# Antibody Fv mutations at a class D sortase interface

The target was a class D sortase from an unclassified Ruminococcus.

Target sequence: MGSLFFSNTEKNFSEKYNNIFVPVNEETKPVENKETIKLSEIEFPSYGDQFGELIIEDCQINTKLFFGDNDIALNNGVGLYNGSAIPGYGKTILIGGHNNTYFNGLKYAQTGQQILIRTSYGNYKYEITDVQIKNYNDKSAYDLAADKENLILYTCYPFDELGLTPKRCFVYAKPLSSNIQIDKTK

Starting Fv, numbered sequentially along each chain: VH: EVKLVESGGGLVQPGGSRKLSCAASGFTFDDYMMAWVRQAPGKGPEWVAFIFNFIEVGYYADTVTGRFTISRENAKNTLYLEMSSLRSEDTAMYYCARAEHDPGGPIVFDYWGQGTSVTVSS VL: DVVMTQTPLSLPVSLGDQASISCRSSQSLEYYYGGDLLHWYLQKPGQSPKLLIYKVSDRASGVPDRFSGSGSGTDFTLKISRVEAEDLGVYFCSQSKNYPITFGGGTKLEIK

Predicted structure:
């Protein structure tokens, strides 16, 4: 096992971790009430490997979610920003994707639409609350210090434009429900 | 002002072990990914490992995978590197570095400590 | 791994001269969100490296405007318009497009 990022790690992930995307109450822990998992019990993939799935039916988005947001990950799906939290952690989650492929459907994003994130440790639903166009370096677009879970999706703007763009589309969402809470205590 | 202070270096025999520490101050430690970068005499820096700011997942260069473990104690503003099965090619100055990463931007090491020297020699 | 190659290895200058340092990557550093993920660090004698320029041309906080970066794809240049004594040291380029993050071998800027 060589580097952090191989295209073959994506393929091997699909074959090796096929059960990671099972819906709640199939071949994963049952979810009836707020079950808890310790952060130390979560098995994370290698950096750059698939972490889950992201689905926004109203935007025609159904894509792989990678643990990392480098070019290799974004050429195969959408990626979790390295400095963000994960679903269920209770802080800001940032996910980026290409405006002309995997996040092209964000052009249809509207308040009230639902986002589903499936991971190996739980399923998480969010509701879109806002869509904003901001400069790429506008730090007001997100708050990593936030103490309440919030989800932010981002991509280059305008949609379908190739090359360098100074603008980003940010889609903001609040949590609706989940089957697993993360216990951050050690 | 950002400060990163490494400690725990020294002379180690081949096959030995050592634990490095990095005390951080002057910034909100939990908001940053942290890294270890080493530099052998007369050579360019070599990234060794990084660790995410909220989850305790480390990632390693191939040259150290299986022998080194990166960890952090956010409550103590401290980064660690546990090194085992040390080899002569691990001889270097070891730097603690803060990693800055804007969404959709680069990962850069914007602040480095002064370093702690590890010499692996019989 | 992305190999970073710097030239020259040593660059003797007189104070006040313009200096130019080249960095070449084995793969394109162009990035989807714009810009190339190429960075420059300066290590002054007896000190640790410090970030100088990121994303080819953006100066880190406190870096004077006599430092400028340019280039794209696989070929990059750092220029110092008028070298001062405090600019002496070893310059390293680095890429963060692909893991592992890799550095060049360095260019030593020294007085002739």
């Amino acid at each position: 096992m060589g580097s952090l990022f191989f295209s073959n790690t994506e393929k091997n992930f699909s074959e090796k971790y096929n059960n990671i995307f099972v819906p709640v109450n199939e071949e994963t822990k049952p979810v009836e009430n707020k079950e808890t998992i310790k952060l130390s019990e979560i098995e994370f993939p290698s950096y750059g490997d698939q972490f889950g799935e992201l689905i926004i039916e109203d935007c025609q988005i159904n894509t792989k979610l990678f643990f990392g947001d480098n070019d290799i990950a974004l050429n195969n799906g959408v990626g979790l920003y390295n400095g963000s939290a994960i679903p269920g952690y209770g802080k800001t989650i940032l996910i980026g994707g290409h405006n002309n492929t995997y996040f092209n459907g964000l052009k249809y994003a509207q308040t009230g639409q639902q986002i589903l994130i499936r991971t190996s440790y739980g399923n998480y639903k969010y509701e879109i609350t806002d869509v904003q166009i901001k400069n790429y370096n506008d730090k007001s677009a997100y708050d990593l210090a936030a103490d309440k879970e919030n989800l932010i999706l981002y991509t280059c703007y305008p949609f379908d434009e190739l090359g360098l763009t100074p603008k980003r589309c940010f889609v903001y969402a609040k949590p609706l429900s989940s089957n697993i809470q993360i216990d951050k205590t050690k | 002002e950002v400060k990163l202070v490494e400690s725990g270096g020294g002379l180690v025999q081949p096959g030995g072990s050592r634990k490095l520490s990095c005390a951080a101050s002057g910034f909100t430690f939990d908001d940053y990914m942290m890294a270890w970068v080493r530099q052998a005499p007369g050579k360019g820096p070599e990234w060794v490992a990084f660790i995410f700011n909220f989850i305790e997942v480390g990632y390693y260069a191939d040259t150290v995978t299986g022998r080194f473990t990166i960890s952090r104690e956010n409550a103590k503003n401290t980064l660690y590197l546990e090194m085992s099965s040390l080899r002569s090619e691990d001889t270097a100055m070891y730097y603690c570095a803060r990693a800055e990463h804007d969404p959709g931007g680069p990962i850069v090491f914007d602040y480095w400590g002064q370093g702690t020297s590890v010499t692996v020699s019989s | 791994d992305v190999v970073m190659t710097q030239t020259p290895l040593s660059l003797p200058v007189s104070l006040g001269d313009q200096a130019s340092i080249s960095c070449r990557s084995s793969q394109s550093l162009e990035y989807y969100y714009g810009g190339d993920l190429l960075h420059w660090y300066l290590q002054k004698p007896g000190q640790s490296p410090k970030l100088l320029i990121y994303k080819v041309s953006d100066r880190a906080s406190g870096v004077p405007d006599r430092f400028s970066g340019s280039g794209s794809g696989t070929d990059f240049t750092l220029k110092i318009s008028r070298v001062e004594a405090e600019d002496l040291g070893v310059y390293f380029c680095s890429q963060s497009k692909n893991y592992p993050i890799t550095f060049g071998g360095g260019t030593k800027l020294e007085i002739k």

All structures and binding outcomes here came from computation, and none was measured.

## CDR-H1 and CDR-L1

The first design was VH Met33→Ser + VL Tyr32→Val. The methionine had packed against target Asn82, while the tyrosine lay against target His98, Asn99 and Cys156 and hydrogen-bonded to Asn99. Predicted affinity was lower, so the starting Fv remained the baseline. The serine hardly reached the target and the valine kept only His98, suggesting that one or both were too short.

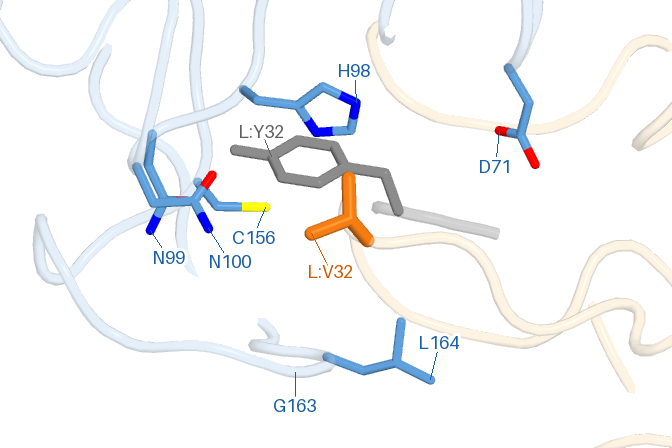
VL Tyr32→Val near target His98, Asn99 and Cys156, with the old side chain gray, the new one orange and target residues blue. These views use one predicted model apiece and draw its polar contacts as dashes; the text counts only contacts that most of the models share.

In VH Asp31→Val + VL Tyr31→Asn, the aspartate had grazed target Ala145, and the tyrosine had contacted target Asp71 and hydrogen-bonded to the Asp69 backbone. This design was a better predicted binder and became the baseline. The valine packed against target Leu144 and Ala145, whereas the asparagine gave up the tyrosine's contacts. Placing a nonpolar side chain on a nonpolar patch may have outweighed that loss.

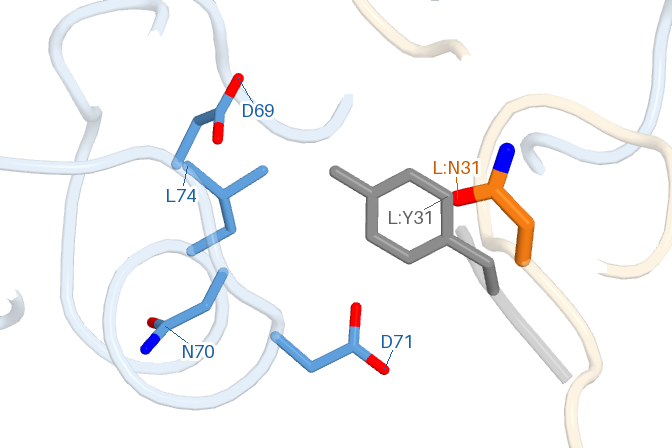
VL Tyr31→Asn near target Asp69 and Asp71.

## CDR-H3

VH Asp102→Ser + VH Pro103→Leu replaced a salt-bridge partner of target Lys139 and a proline nestled among target Tyr81, Leu94, Tyr142 and Tyr154. Predicted binding was essentially unchanged, and the baseline stood. The leucine reached target Phe170 but left Tyr81, and the salt bridge disappeared, so the effects may have cancelled.

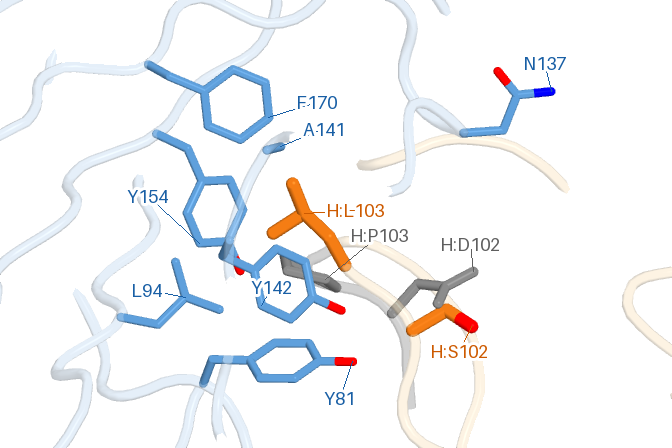
VH Asp102→Ser + VH Pro103→Leu with target Tyr81, Leu94, Tyr142, Tyr154 and Phe170.

VH Pro103→Leu + VH Ile107→Asp paired the same proline mutation with one at a residue that only brushed target Asn82. The result was a predicted gain, and both were carried forward. The leucine kept the proline's partners and added target Phe170, while the aspartate remained peripheral. Fuller occupation of this aromatic pocket was a plausible cause, although the leucine was never tested alone.

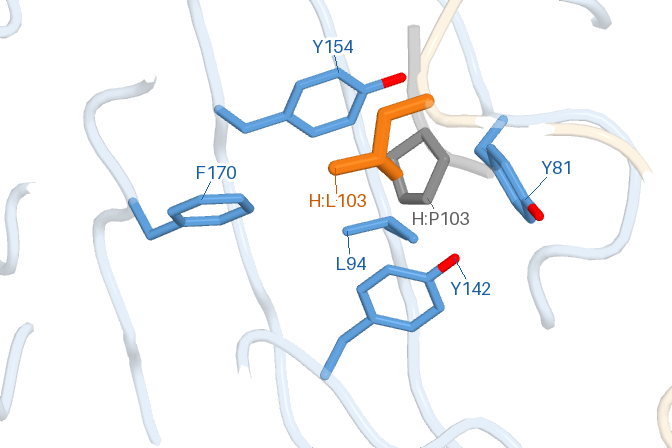
VH Pro103→Leu among target Tyr81, Leu94, Tyr142, Tyr154 and Phe170.

## Aromatic residues of CDR-H2 and CDR-L1

Next came VH Phe52→Tyr + VL Tyr33→Trp. The phenylalanine had touched target Tyr47, Phe67 and Asn82; the tyrosine had packed against target Leu74 and Tyr154 and hydrogen-bonded to Gly97 and Arg168. The design ranked higher and became the baseline. VH Tyr52 lost the Tyr47 contact. VL Trp33 lost the Gly97 bond but added packing against target Gly96, Thr155, Cys156 and Arg168, so its broader ring probably filled the site better.

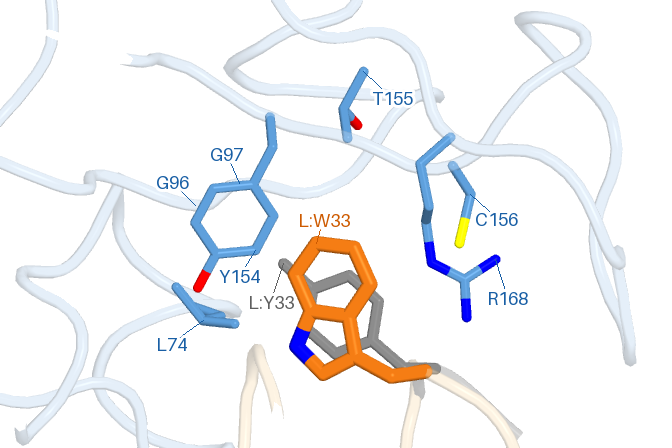
VL Tyr33→Trp among target Leu74, Gly96, Tyr154, Cys156 and Arg168.

VH Tyr59→Ile + VH Asp107→Glu altered a ring that contacted target Ser46, Tyr47 and Phe67 and hydrogen-bonded to the Tyr47 backbone, along with the aspartate near target Asn82. Predicted affinity held level, and neither mutation was kept. The isoleucine touched only Tyr47, and the glutamate stayed peripheral. New contacts from VL Tyr32 to target Gly163 and Leu164 may have compensated.

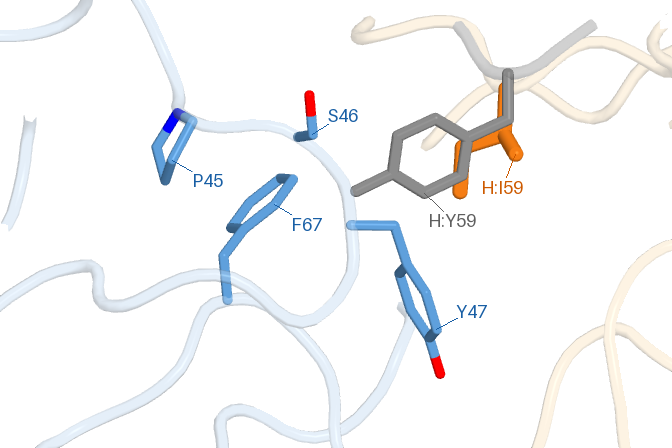
VH Tyr59→Ile beside target Ser46, Tyr47 and Phe67.

VH Tyr52→Phe + VL Gly34→Asp reverted the ring against target Phe67 and Asn82 and replaced a glycine that skimmed target Leu164. The design ranked alongside the baseline, which was retained. The phenylalanine regained target Tyr47, and the aspartate made only marginal contact. The hydroxyl thus appeared dispensable, pointing to VL Trp33 as the likelier source of the preceding gain.

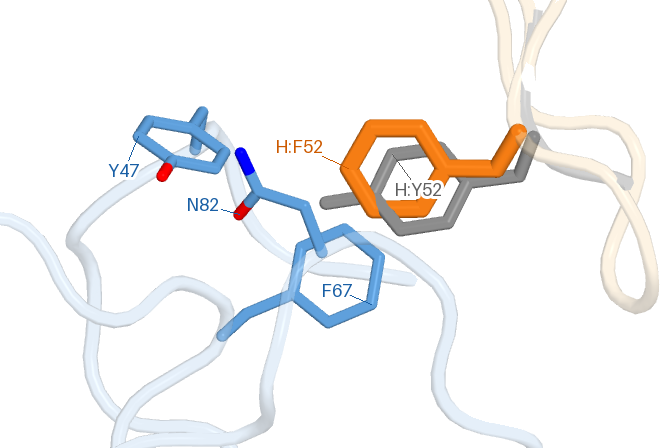
VH Tyr52→Phe beside target Tyr47, Phe67 and Asn82.

## Nonpolar patches and polar partners

In VH Val31→Phe + VL Lys97→His, the valine had covered target Leu144 and Ala145, and the lysine had formed a salt bridge with target Asp71. The pair was predicted to impair binding and was discarded. The phenylalanine touched only Ala145, and the largely neutral histidine offered Asp71 a hydrogen bond instead. Poorer fit, lost charge pairing or both could have been responsible.

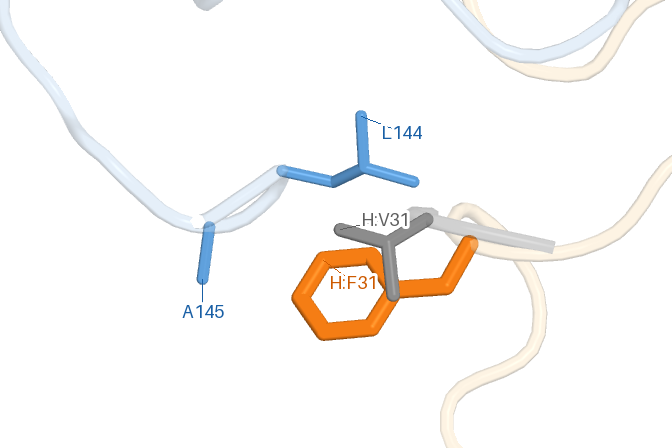
VH Val31→Phe beside target Leu144 and Ala145.

VH Ile55→Thr + VL Tyr32→Phe changed an isoleucine packed against target Phe44, Phe67 and Ile86, and a tyrosine hydrogen-bonded to target Asn99 and the Cys156 backbone. This was a poorer predicted binder, leaving the baseline in place. The smaller, more polar threonine lost Phe67. Without a hydroxyl, the phenylalanine lost the hydrogen bonds and touched only target His98. Either change could explain the decline.

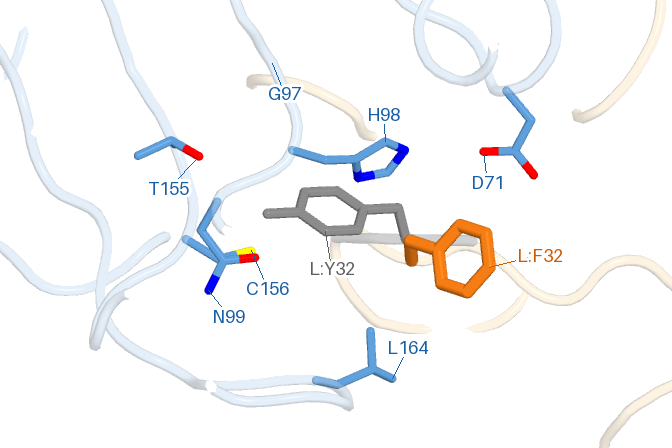
VL Tyr32→Phe near target His98, Asn99 and Cys156.

VH Tyr59→Phe + VL Tyr99→Phe removed hydroxyls from residues hydrogen-bonded to the target Tyr47 backbone and target Asn82, respectively. No clear change in binding was predicted, and the baseline stayed. Both bonds vanished while both rings still packed against Tyr47, suggesting that these hydroxyls contributed little.

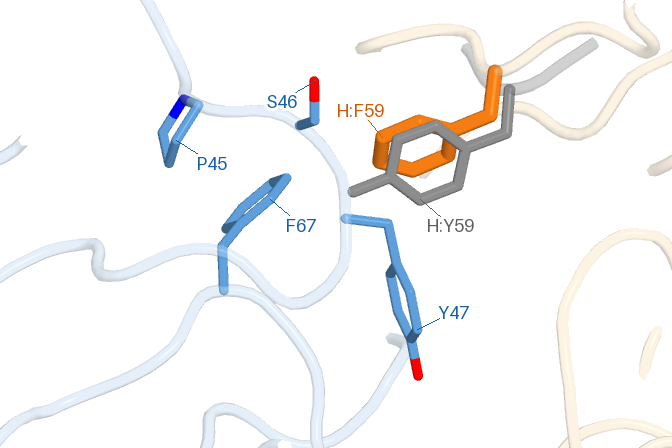
VH Tyr59→Phe near target Ser46, Tyr47 and Phe67.

## Around the target's Tyr81–Ala85 loop and His98

In VH His101→Phe + VL Gly35→Arg, the histidine had rested against target Tyr81 and Asn82, and the glycine had scarcely met target Leu164. Predicted affinity was far lower, and the design was dropped. The phenylalanine traded Asn82 for Gly83, and the arginine reached target Tyr136. VL Tyr32 also lost hydrogen bonds to target Asn99 and Cys156, so replacing the flexible glycine may have distorted CDR-L1.

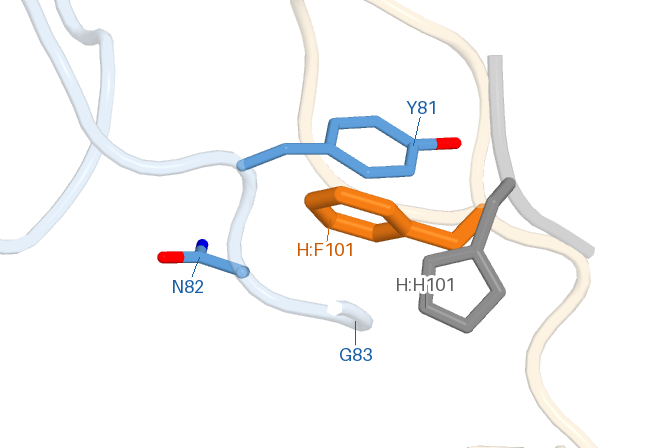
VH His101→Phe beside target Tyr81, Asn82 and Gly83.

VH Asp102→Tyr + VL Tyr32→Gln replaced an aspartate that now only grazed target Tyr81, and the tyrosine engaging target His98, Asn99 and Cys156. The design ranked lower than the baseline and was set aside. VH Tyr102 added no real contact. The glutamine touched target Asp71 and hydrogen-bonded to His98 but lost Asn99 and Cys156, suggesting that polarity alone could not replace tyrosine's reach.

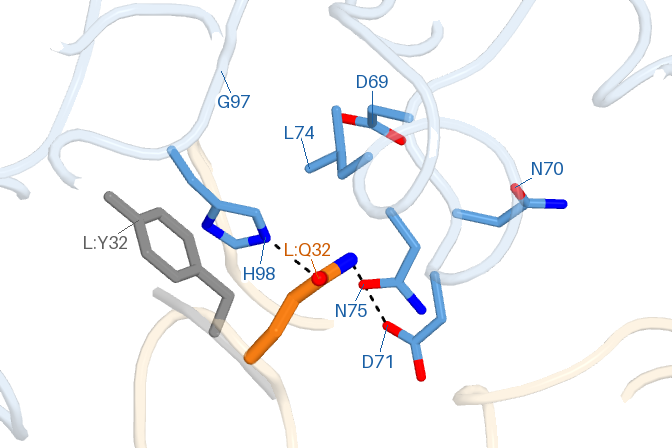
VL Tyr32→Gln near target Asp71 and His98.

In VH Asn53→Tyr + VH Glu100→Gln, the asparagine had hydrogen-bonded to the target Gly83 backbone, and the glutamate had lightly touched target Lys139. A large predicted loss followed, so neither was adopted. The tyrosine contacted target Ser84, Ala85 and Tyr89, and the glutamine had no stable partner. Neighboring VH Phe54 lost its Tyr89 hydrogen bond and Lys91 packing, consistent with the added bulk displacing it.

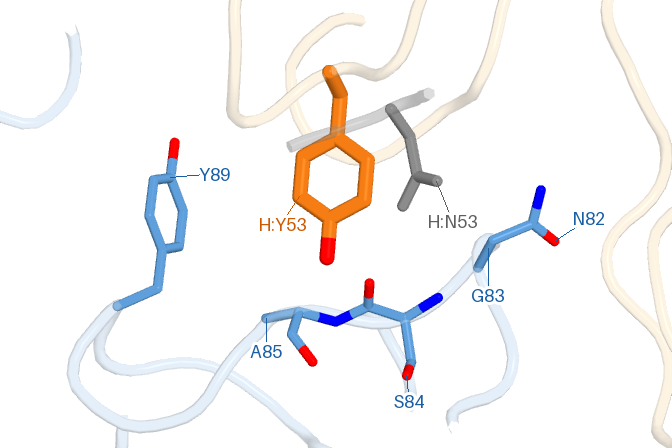
VH Asn53→Tyr near target Gly83, Ser84, Ala85 and Tyr89.

VH Asp107→Ser + VL Gly34→Leu changed residues on the fringes of target Asn82 and Leu164, respectively. Predicted affinity stayed about the same, and the baseline was kept. Neither new side chain engaged the target appreciably, which probably explained the tolerance.

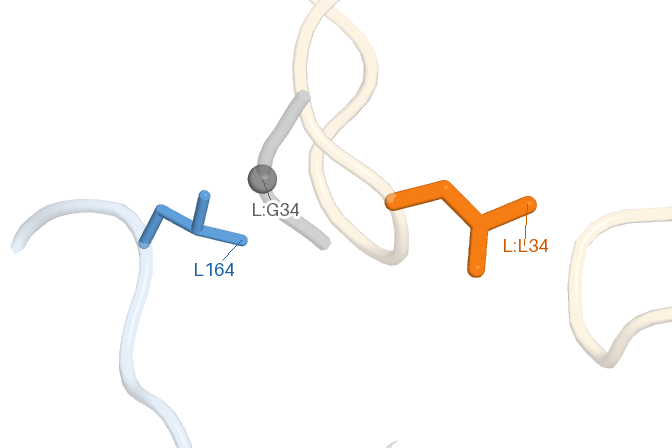
VL Gly34→Leu near target Leu164.

## The complete interface

The best design carried VH Asp31→Val + VH Phe52→Tyr + VH Pro103→Leu + VH Ile107→Asp + VL Tyr31→Asn + VL Tyr33→Trp. It was a far better predicted binder than the starting Fv, with a confidently modelled interface.

Final Fv: VH: EVKLVESGGGLVQPGGSRKLSCAASGFTFDVYMMAWVRQAPGKGPEWVAFIYNFIEVGYYADTVTGRFTISRENAKNTLYLEMSSLRSEDTAMYYCARAEHDLGGPDVFDYWGQGTSVTVSS VL: DVVMTQTPLSLPVSLGDQASISCRSSQSLENYWGGDLLHWYLQKPGQSPKLLIYKVSDRASGVPDRFSGSGSGTDFTLKISRVEAEDLGVYFCSQSKNYPITFGGGTKLEIK

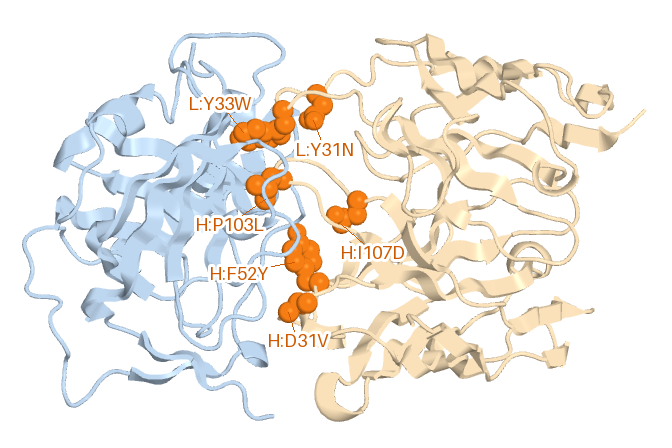
The final complex, with the target pale blue, the Fv pale orange and side chains differing from the start as orange spheres.

Although paired mutations left individual contributions uncertain, the predictions favored well-fitted hydrophobic side chains: valine at VH 31 against target Leu144 and Ala145, leucine at VH 103 among target Tyr142, Tyr154 and Phe170, and tryptophan at VL 33 beside target Leu74 and Cys156.

They also favored keeping VL Tyr32 for its hydrogen bonds to target Asn99 and Cys156, VL Lys97 opposite target Asp71, compact VH Asn53 beside VH Phe54, and nonpolar VH Ile55 against target Phe67. VH 52, VH 59, VH 107, VL 34 and VL 99 tolerated the alternatives tried on the later baseline. The changes to avoid were those that accompanied predicted losses, above all replacement of VL Tyr32 and added bulk at VH 53, VH 101 or VL 35.